Mutating a nanobody against ribosomal silencing factor RsfS

The nanobody studied here covers a surface of RsfS where strands, helices and loops present a mixture of aromatic, aliphatic and charged side chains. This target, a ribosomal silencing factor, comes from an unclassified member of Candidatus Omnitrophota.

Target sequence: MAAKKKVTLGKTITGKEKALKILSFALGKKAQDPIIIDIRSLSHFCDYFILCSGTSQRHARAIYEEVIKSSKKNKIGIHHCENDSSSSWLLVDYYDIIMHIFTEESREFYGIERLWREAKRIRIPKKVLGNTEFNS

Starting nanobody: QVQLQESGGGLVQPGGSLRLSCAASGSTSGIVSMGWYRQDPGKGRELVALINWLGLTRYAGSVKGRFTISRDNAKNTVYLEMSSLKPEDTAVYYCNARAFDDSGRAENFWGQGTQVTVSS

Backbone model:
Amino acid sequence: MAAKKKVTLGKTITGKEKALKILSFALGKKAQDPIIIDIRSLSHFCDYFILCSGTSQRHARAIYEEVIKSSKKNKIGIHHCENDSSSSWLLVDYYDIIMHIFTEESREFYGIERLWREAKRIRIPKKVLGNTEFNS
Amino acid sequence: QVQLQESGGGLVQPGGSLRLSCAASGSTSGIVSMGWYRQDPGKGRELVALINWLGLTRYAGSVKGRFTISRDNAKNTVYLEMSSLKPEDTAVYYCNARAFDDSGRAENFWGQGTQVTVSS
């Protein structure tokens, strides 16, 4: 019986594990106020949203660039990126996961967390949050 | 897909008033904000006013107190009431909607633009 070998063949990182890894890239660039929203019961177009904030447009862009760089380095496929210079809302699309990177002001204004209020949030382990969690 | 139809532009004297309208049609359930940007020839578009899906508003500093954005939810239409108009308000005004598409991305949709000219 070779069931353990089959589990490792052809499998890529998916689901919650993938979302947490992608979030860790953003946290490495000091992304603020991270949440992960499970939208599977409310939508068929993807499984999870990751939301986080930069303290400025420049910081949000730095997070965005780091997330893309680290995703490629870790062989996590990116489908599409939106980098609209006229808005403070950046997006990285991984097919099953969409990462949203906002400035703090844009996050409050668009209010997409409240739009998806019925969706469950995924608990982010303190280990993933790292040193940023313990600053209070 | 979201389609935006603008109306209400025109020529007006300084100190005058205009009302712009923008009707949204198509796949409107994913809209998270609507509003207005304006553009001078040879320049980029600048924010004028936004209204989000909860009715919260945001204005450029240059129009605050003179312009008011509002939304008629039943008609999927936003309005820009412009008063105390100045020559520097002369621009092409574009309706904007930010909406989730079928793939879950938030995209910008734009109208054709409507000219507002403020001169004596």
């Amino acid at each position: 019986m070779a069931a353990k070998k089959k589990v490792t063949l052809g499998k890529t990182i998916t689901g919650k594990e993938k979302a947490l890894k992608i979030l860790s890239f953003a946290l490495g660039k000091k992304a603020q106020d991270p949440i992960i929203i499970d939208i599977r019961s409310l939508s068929h177009f993807c499984d999870y949203f990751i939301l986080c904030s930069g303290t400025s447009q420049r910081h949000a862009r730095a997070i965005y660039e780091e997330v893309i760089k680290s995703s490629k380095k870790n062989k996590i496929g990116i489908h599409h990126c939106e980098n609209d210079s006229s808005s403070s809302w950046l997006l990285v699309d991984y097919y099953d996961i969409i990462m949203h990177i906002f400035t703090e002001e844009s996050r409050e204004f668009y209010g997409i967390e409240r739009l998806w209020r019925e969706a469950k949030r995924i608990r982010i382990p303190k280990k993933v949050l790292g040193n940023t969690e313990f600053n209070s | 897909q979201v389609q935006l139809q603008e109306s209400g532009g025109g020529l007006v004297q300084p100190g005058g008033s205009l009302r712009l309208s923008c009707a949204a049609s198509g796949s409107t359930s994913g809209i998270v904000s609507m509003g207005w940007y304006r553009q001078d020839p040879g320049k980029g578009r600048e924010l004028v006013a936004l209204i989000n899906w909860l009715g919260l508003t945001r204005y450029a500093g240059s129009v605050k107190g003179r312009f008011t954005i509002s939304r008629d939810n039943a008609k999927n239409t936003v309005y820009l009431e412009m008063s105390s108009l100045k020559p520097e308000d002369t621009a092409v005004y574009y309706c904007n909607a930010r909406a989730f598409d079928d793939s879950g991305r938030a995209e910008n949709f734009w109208g054709q633009g409507t000219q507002v000219t403020v001169s004596s």

All structures are computed rather than measured, so read every effect on binding as a prediction. Numbering runs sequentially along each chain and follows no antibody scheme. Each candidate is made from, and compared with, the current lead, meaning the best design so far.

Problem: Binder Glu107, in CDR3, lies near the similarly charged Glu82 of the target. Is the E107K candidate predicted to be better, worse or tied?

Solution: Tied, so the starting design remains the current lead. Lys107 finds no lasting partner, while binder Phe100 gains contact with target His100. Reversing the charge may achieve little because no stable salt bridge replaces the repulsion.

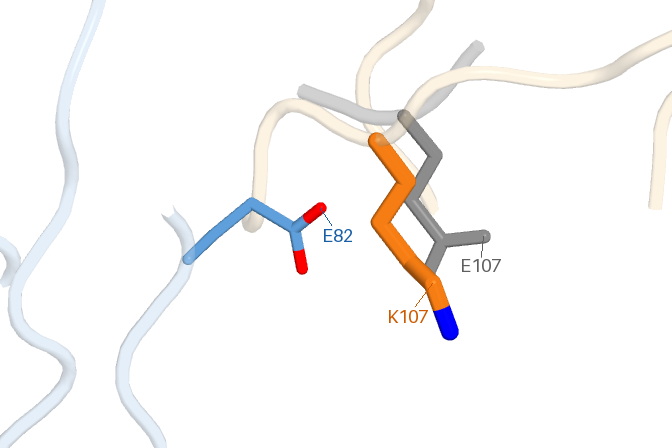
E107K near target Glu82, with the old side chain in gray, the new one in orange and the target in blue. Throughout, dashed lines are the polar contacts of just the one model drawn; the description keeps to bonds found in a majority of the models.

Problem: Binder Leu50, in CDR2, rests against Phe109 on a target helix. Would L50F be expected to disrupt binding?

Solution: Yes, predicted binding suffers, and Leu50 stays. The candidate cannot be placed reliably on the target, so its contacts are unknown. A rigid aromatic ring may fit poorly in the space that leucine occupies.

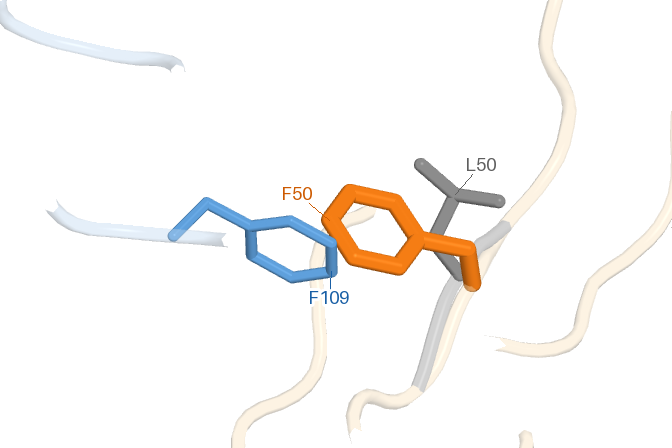
L50F beside target Phe109, with the candidate superimposed on the earlier design's pose.

Problem: Binder Ala106, in CDR3, touches Trp89 on a target strand. Is A106P good or bad for predicted binding?

Solution: Good, and this candidate becomes the current lead. Pro106 reaches target Leu91 and His100 as well as Trp89. Binder Ser103 meets target Phe45, binder Arg105 leaves Leu91, and binder Glu107 no longer sits near target Glu82. The compact ring probably suits this patch and may favor a useful bend in the loop.

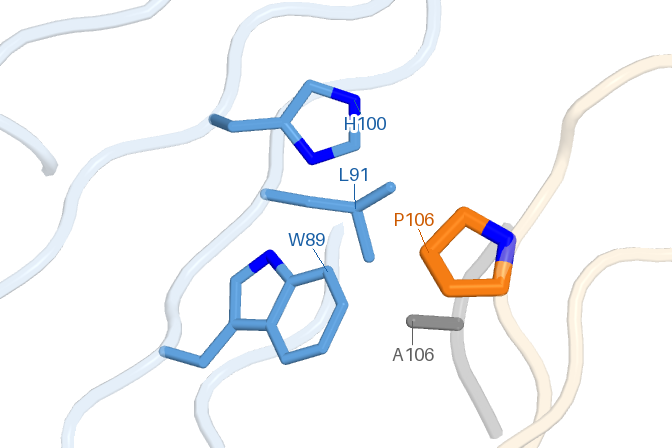
A106P with target Trp89, Leu91 and His100.

Problem: Binder Asn108, in CDR3, only grazes target Glu82 and Asp84. Does N108D weaken or strengthen modelled binding?

Solution: Neither; it is steady, and Asn108 stays. Asp108 puts a negative charge near that of Asp84. Binder Arg98 gains packing and a hydrogen bond with target Tyr110, binder Arg105 regains target Leu91, and binder Ser103 loses target Phe45. These changes may roughly cancel.

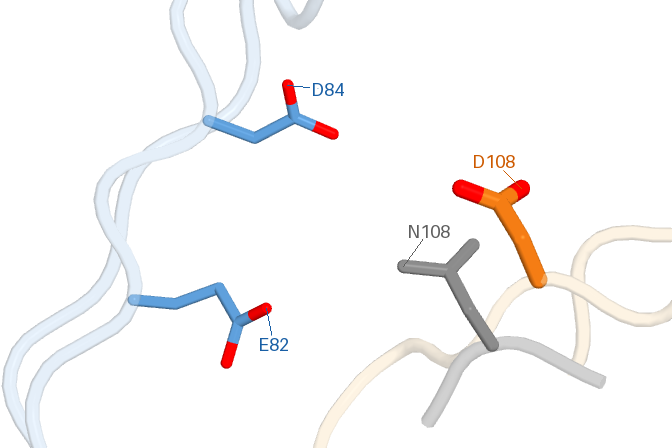
N108D with target Glu82 and Asp84.

Problem: Binder Pro106 nestles against target Trp89, Leu91 and His100. Would P106L be a step backward?

Solution: Yes, predicted binding worsens, so proline is retained. Leu106 keeps only the Trp89 contact. Its larger, branched side chain apparently fits this spot less well, despite being hydrophobic.

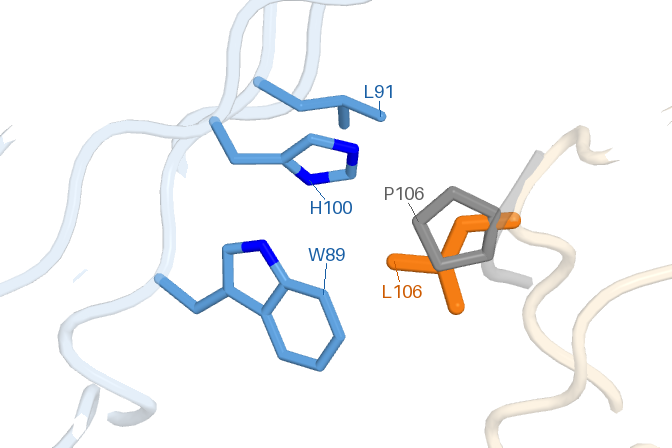
P106L with target Trp89, Leu91 and His100.

Problem: Binder Gly104, in CDR3, makes only glancing contact with target Phe49 and Ile98. Judge the G104V candidate: does predicted binding drop?

Solution: No, it climbs, and G104V joins A106P in the current lead. Val104 presses against Ser43 in a target loop. Binder Arg105 trades a hydrogen bond with target His79 for one with the backbone of target Tyr95. Valine plausibly fills space that glycine leaves empty in a largely nonpolar neighborhood.

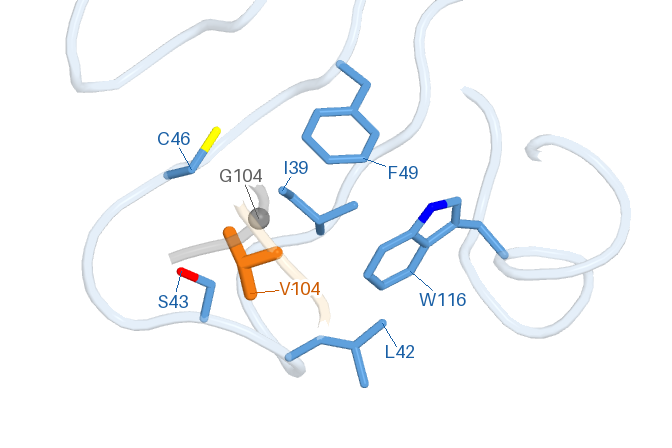
G104V among target Ile39, Leu42, Ser43, Cys46, Phe49 and Trp116.

Problem: Binder Val32, in CDR1, leans on target Trp89. Which tag fits the prediction for V32R: better, worse or tie?

Solution: Tie, and Val32 stays. Arg32 hydrogen-bonds to the backbone of target Tyr110 and Gly111 and lies against Tyr110 and Leu115. Losing the Trp89 contact and immobilizing a long, charged side chain may offset those gains.

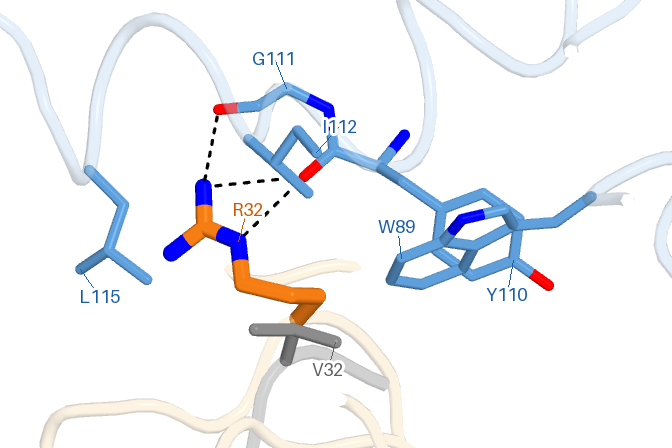
V32R with target Trp89, Tyr110, Gly111, Ile112 and Leu115.

Problem: Binder Leu56, in CDR2, just brushes target Phe109. Would L56P disrupt binding in the model?

Solution: Yes, predicted binding is weaker, and the mutation is set aside. Pro56 does settle against Phe109, but binder Trp53 loses its hydrogen bond to the target's Tyr110 backbone and its contact with target Arg114. Binder Val32 also parts from target Trp89. Proline's constrained backbone probably distorts CDR2, costing more than the local contact provides.

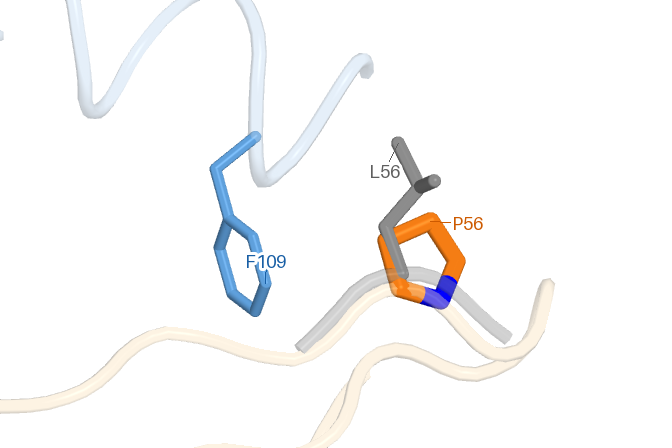
L56P beside target Phe109.

Problem: Binder Leu50 still sits against target Phe109. Good or bad for predicted binding: L50M?

Solution: Neither good nor bad, so the current lead stands. Met50 preserves the Phe109 contact. A flexible nonpolar chain seems able to substitute for leucine where the bulkier phenylalanine cannot.

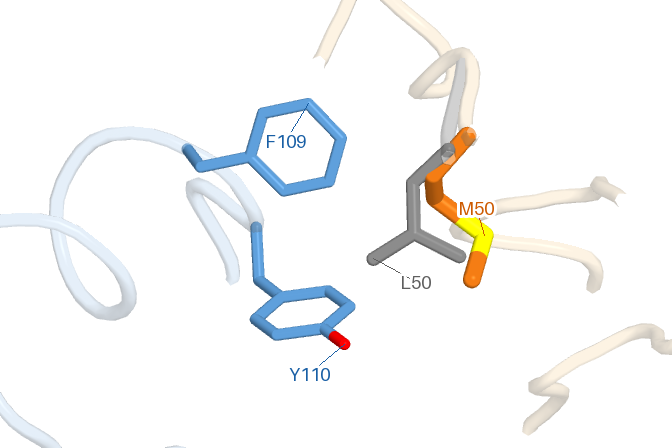
L50M with target Phe109 and Tyr110.

Problem: Binder Phe100, in CDR3, lies among target Phe49, Trp89, Ile112, Leu115 and Trp116. Does F100S weaken or strengthen binding?

Solution: It greatly weakens predicted binding, and Phe100 is kept. Ser100 has no persistent contact with the target. Binder Pro106 loses target His100, although binder Val104 picks up target Cys46. A small polar side chain most likely leaves the hydrophobic pocket unfilled.

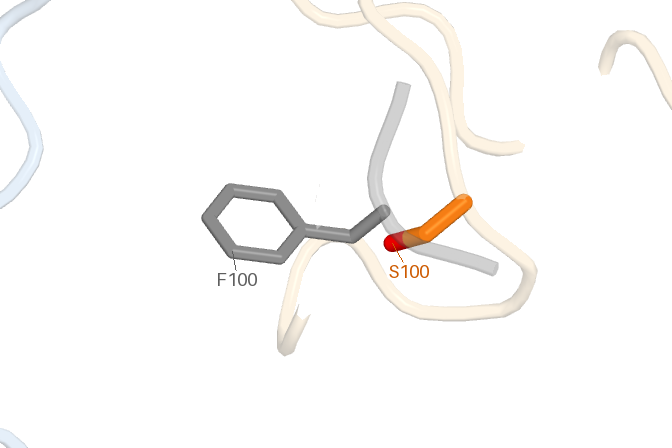
F100S, with the old binder superimposed on the new pose and no target residue near enough to draw.

Problem: The ring of binder Pro106 contacts target Trp89, Leu91 and His100. Would P106G be a step backward for the current lead?

Solution: No, the prediction is more like standing still, and proline stays. Gly106 only skims target Glu82 and Leu91. Binder Arg98 and Arg105 gain hydrogen bonds to the backbones of target Trp89 and Phe45, respectively. Binder Phe100 exchanges target Ile112 and Trp116 for Leu91, and binder Val104 leaves target Ser43. Glycine may let the loop rearrange and compensate. Since alanine and leucine both trail proline, loop shape may matter more than bulk, though those comparisons precede G104V.

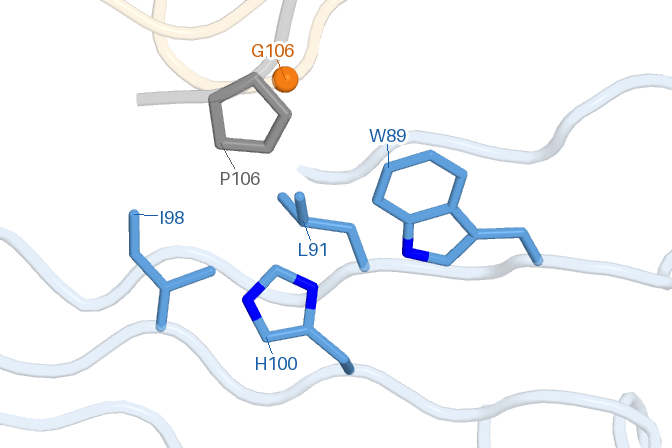
P106G with target Trp89, Leu91, Ile98 and His100.

Problem: Binder Arg58, in CDR2, forms a salt bridge with target Glu105 and hydrogen-bonds to its backbone and to target Ser106. It also lies along target Glu105 and Phe109. Judge R58L: does computed binding drop?

Solution: No, it holds steady, and the current lead is unchanged. Leu58 keeps the packing without the polar bonds, while binder Ser33 and Leu54 gain contact with target Phe109 and Arg114, respectively. Those polar bonds may be worth little in competition with water, or the added packing may make up for them.

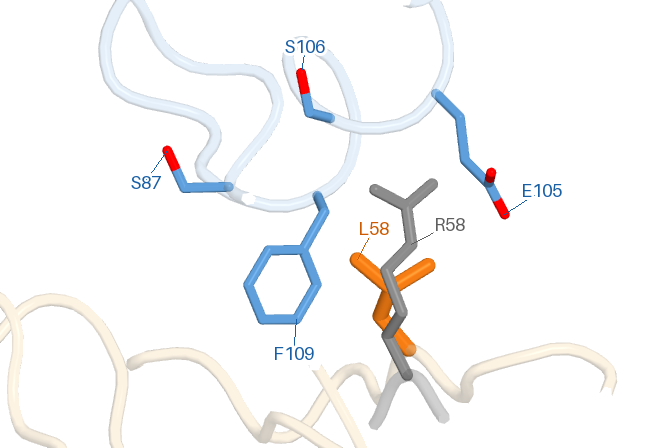
R58L with target Ser87, Glu105, Ser106 and Phe109.

Problem: Binder Asn52, in CDR2, touches target Phe109 and hydrogen-bonds to its backbone. Is N52S predicted to be better, worse or tied?

Solution: Better by a wide margin, and N52S is added to the current lead. Ser52 makes the same interactions as asparagine, so the contacts do not explain the gain. Perhaps the shorter side chain forms the bond with less strain.

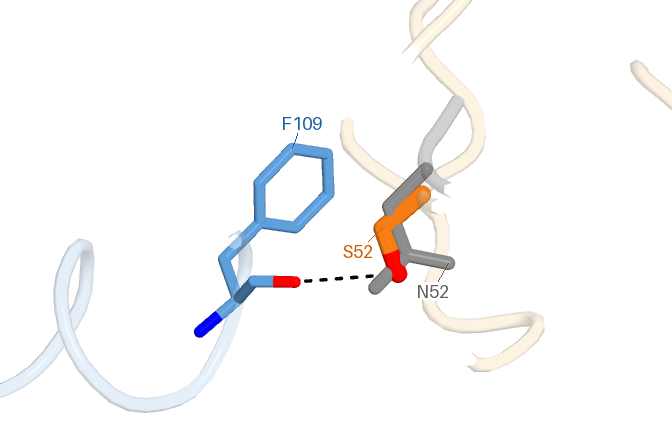
N52S beside target Phe109.

Problem: Binder Leu54, in CDR2, rests on Arg114 in a helical part of the target. Would L54A disrupt binding?

Solution: No, predicted binding looks undisturbed, though the mutation is not carried forward. Ala54 makes no consistent contact, and binder Trp53 loses target Leu115. This suggests that the packing supplied by Leu54 contributes little.

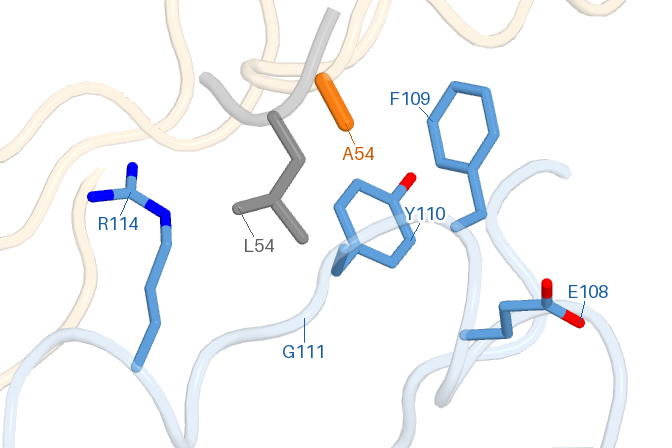
L54A with target Glu108, Phe109, Tyr110, Gly111 and Arg114.

Problem: Binder Ser33, in CDR1, sits against target Tyr110. Is S33G good or bad for modelled binding?

Solution: Neither, and Ser33 stays. Gly33 hardly reaches Tyr110, but neighboring binder Val32 now contacts that tyrosine, which may cover the loss.

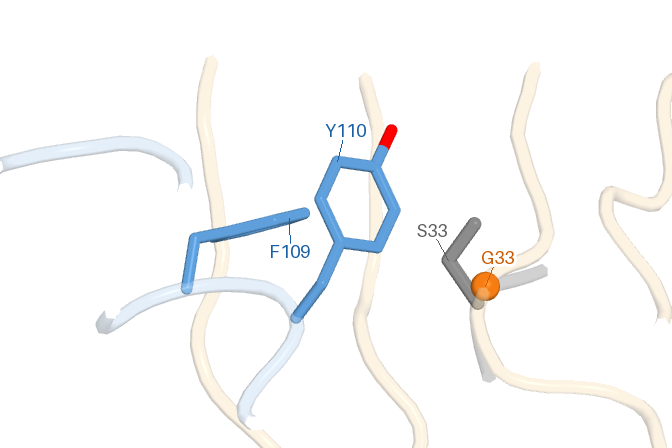
S33G with target Phe109 and Tyr110.

The best design overall carries N52S, G104V and A106P. It is predicted to bind far better than the starting nanobody, and its interface is modelled with confidence.

Final nanobody: QVQLQESGGGLVQPGGSLRLSCAASGSTSGIVSMGWYRQDPGKGRELVALISWLGLTRYAGSVKGRFTISRDNAKNTVYLEMSSLKPEDTAVYYCNARAFDDSVRPENFWGQGTQVTVSS

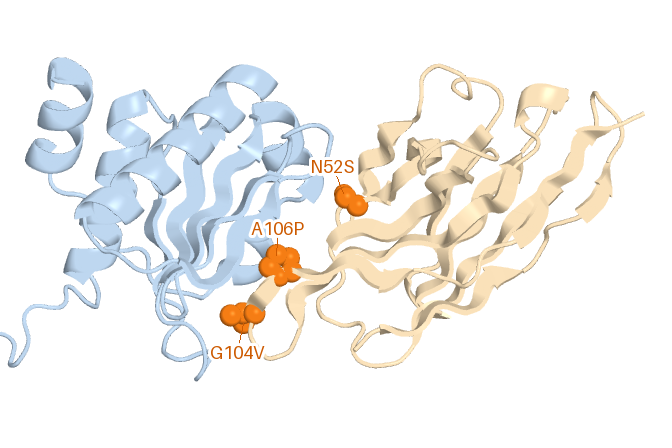
The whole final complex, with the target in pale blue, the binder in pale orange and the side chains that differ from the start as orange spheres.

Against RsfS, the predictions favor a CDR3 that fits closely into the target's hydrophobic surface. Binder position 100 calls for a large nonpolar side chain such as phenylalanine, set among target Phe49, Trp89, Ile112, Leu115 and Trp116. Valine suits binder position 104, where in the final model it meets target Ile39, Ser43, Phe49 and Trp116. Proline suits binder position 106, over target Trp89, Leu91 and His100, with glycine a comparable alternative.

In CDR2, the predictions favor a small hydrogen-bonding serine at position 52 and leucine or methionine at 50, both against target Phe109. Binder Trp53, Arg98 and Arg105 also engage the target in the final model, but no mutation tests them directly. Changes of charge at binder positions 32, 58, 107 and 108 bring no predicted gain, and neither does trimming 33 or 54. The binder mutations that the predictions advise against are phenylalanine at 50, proline at 56, leucine at 106 and, above all, a small polar serine at 100.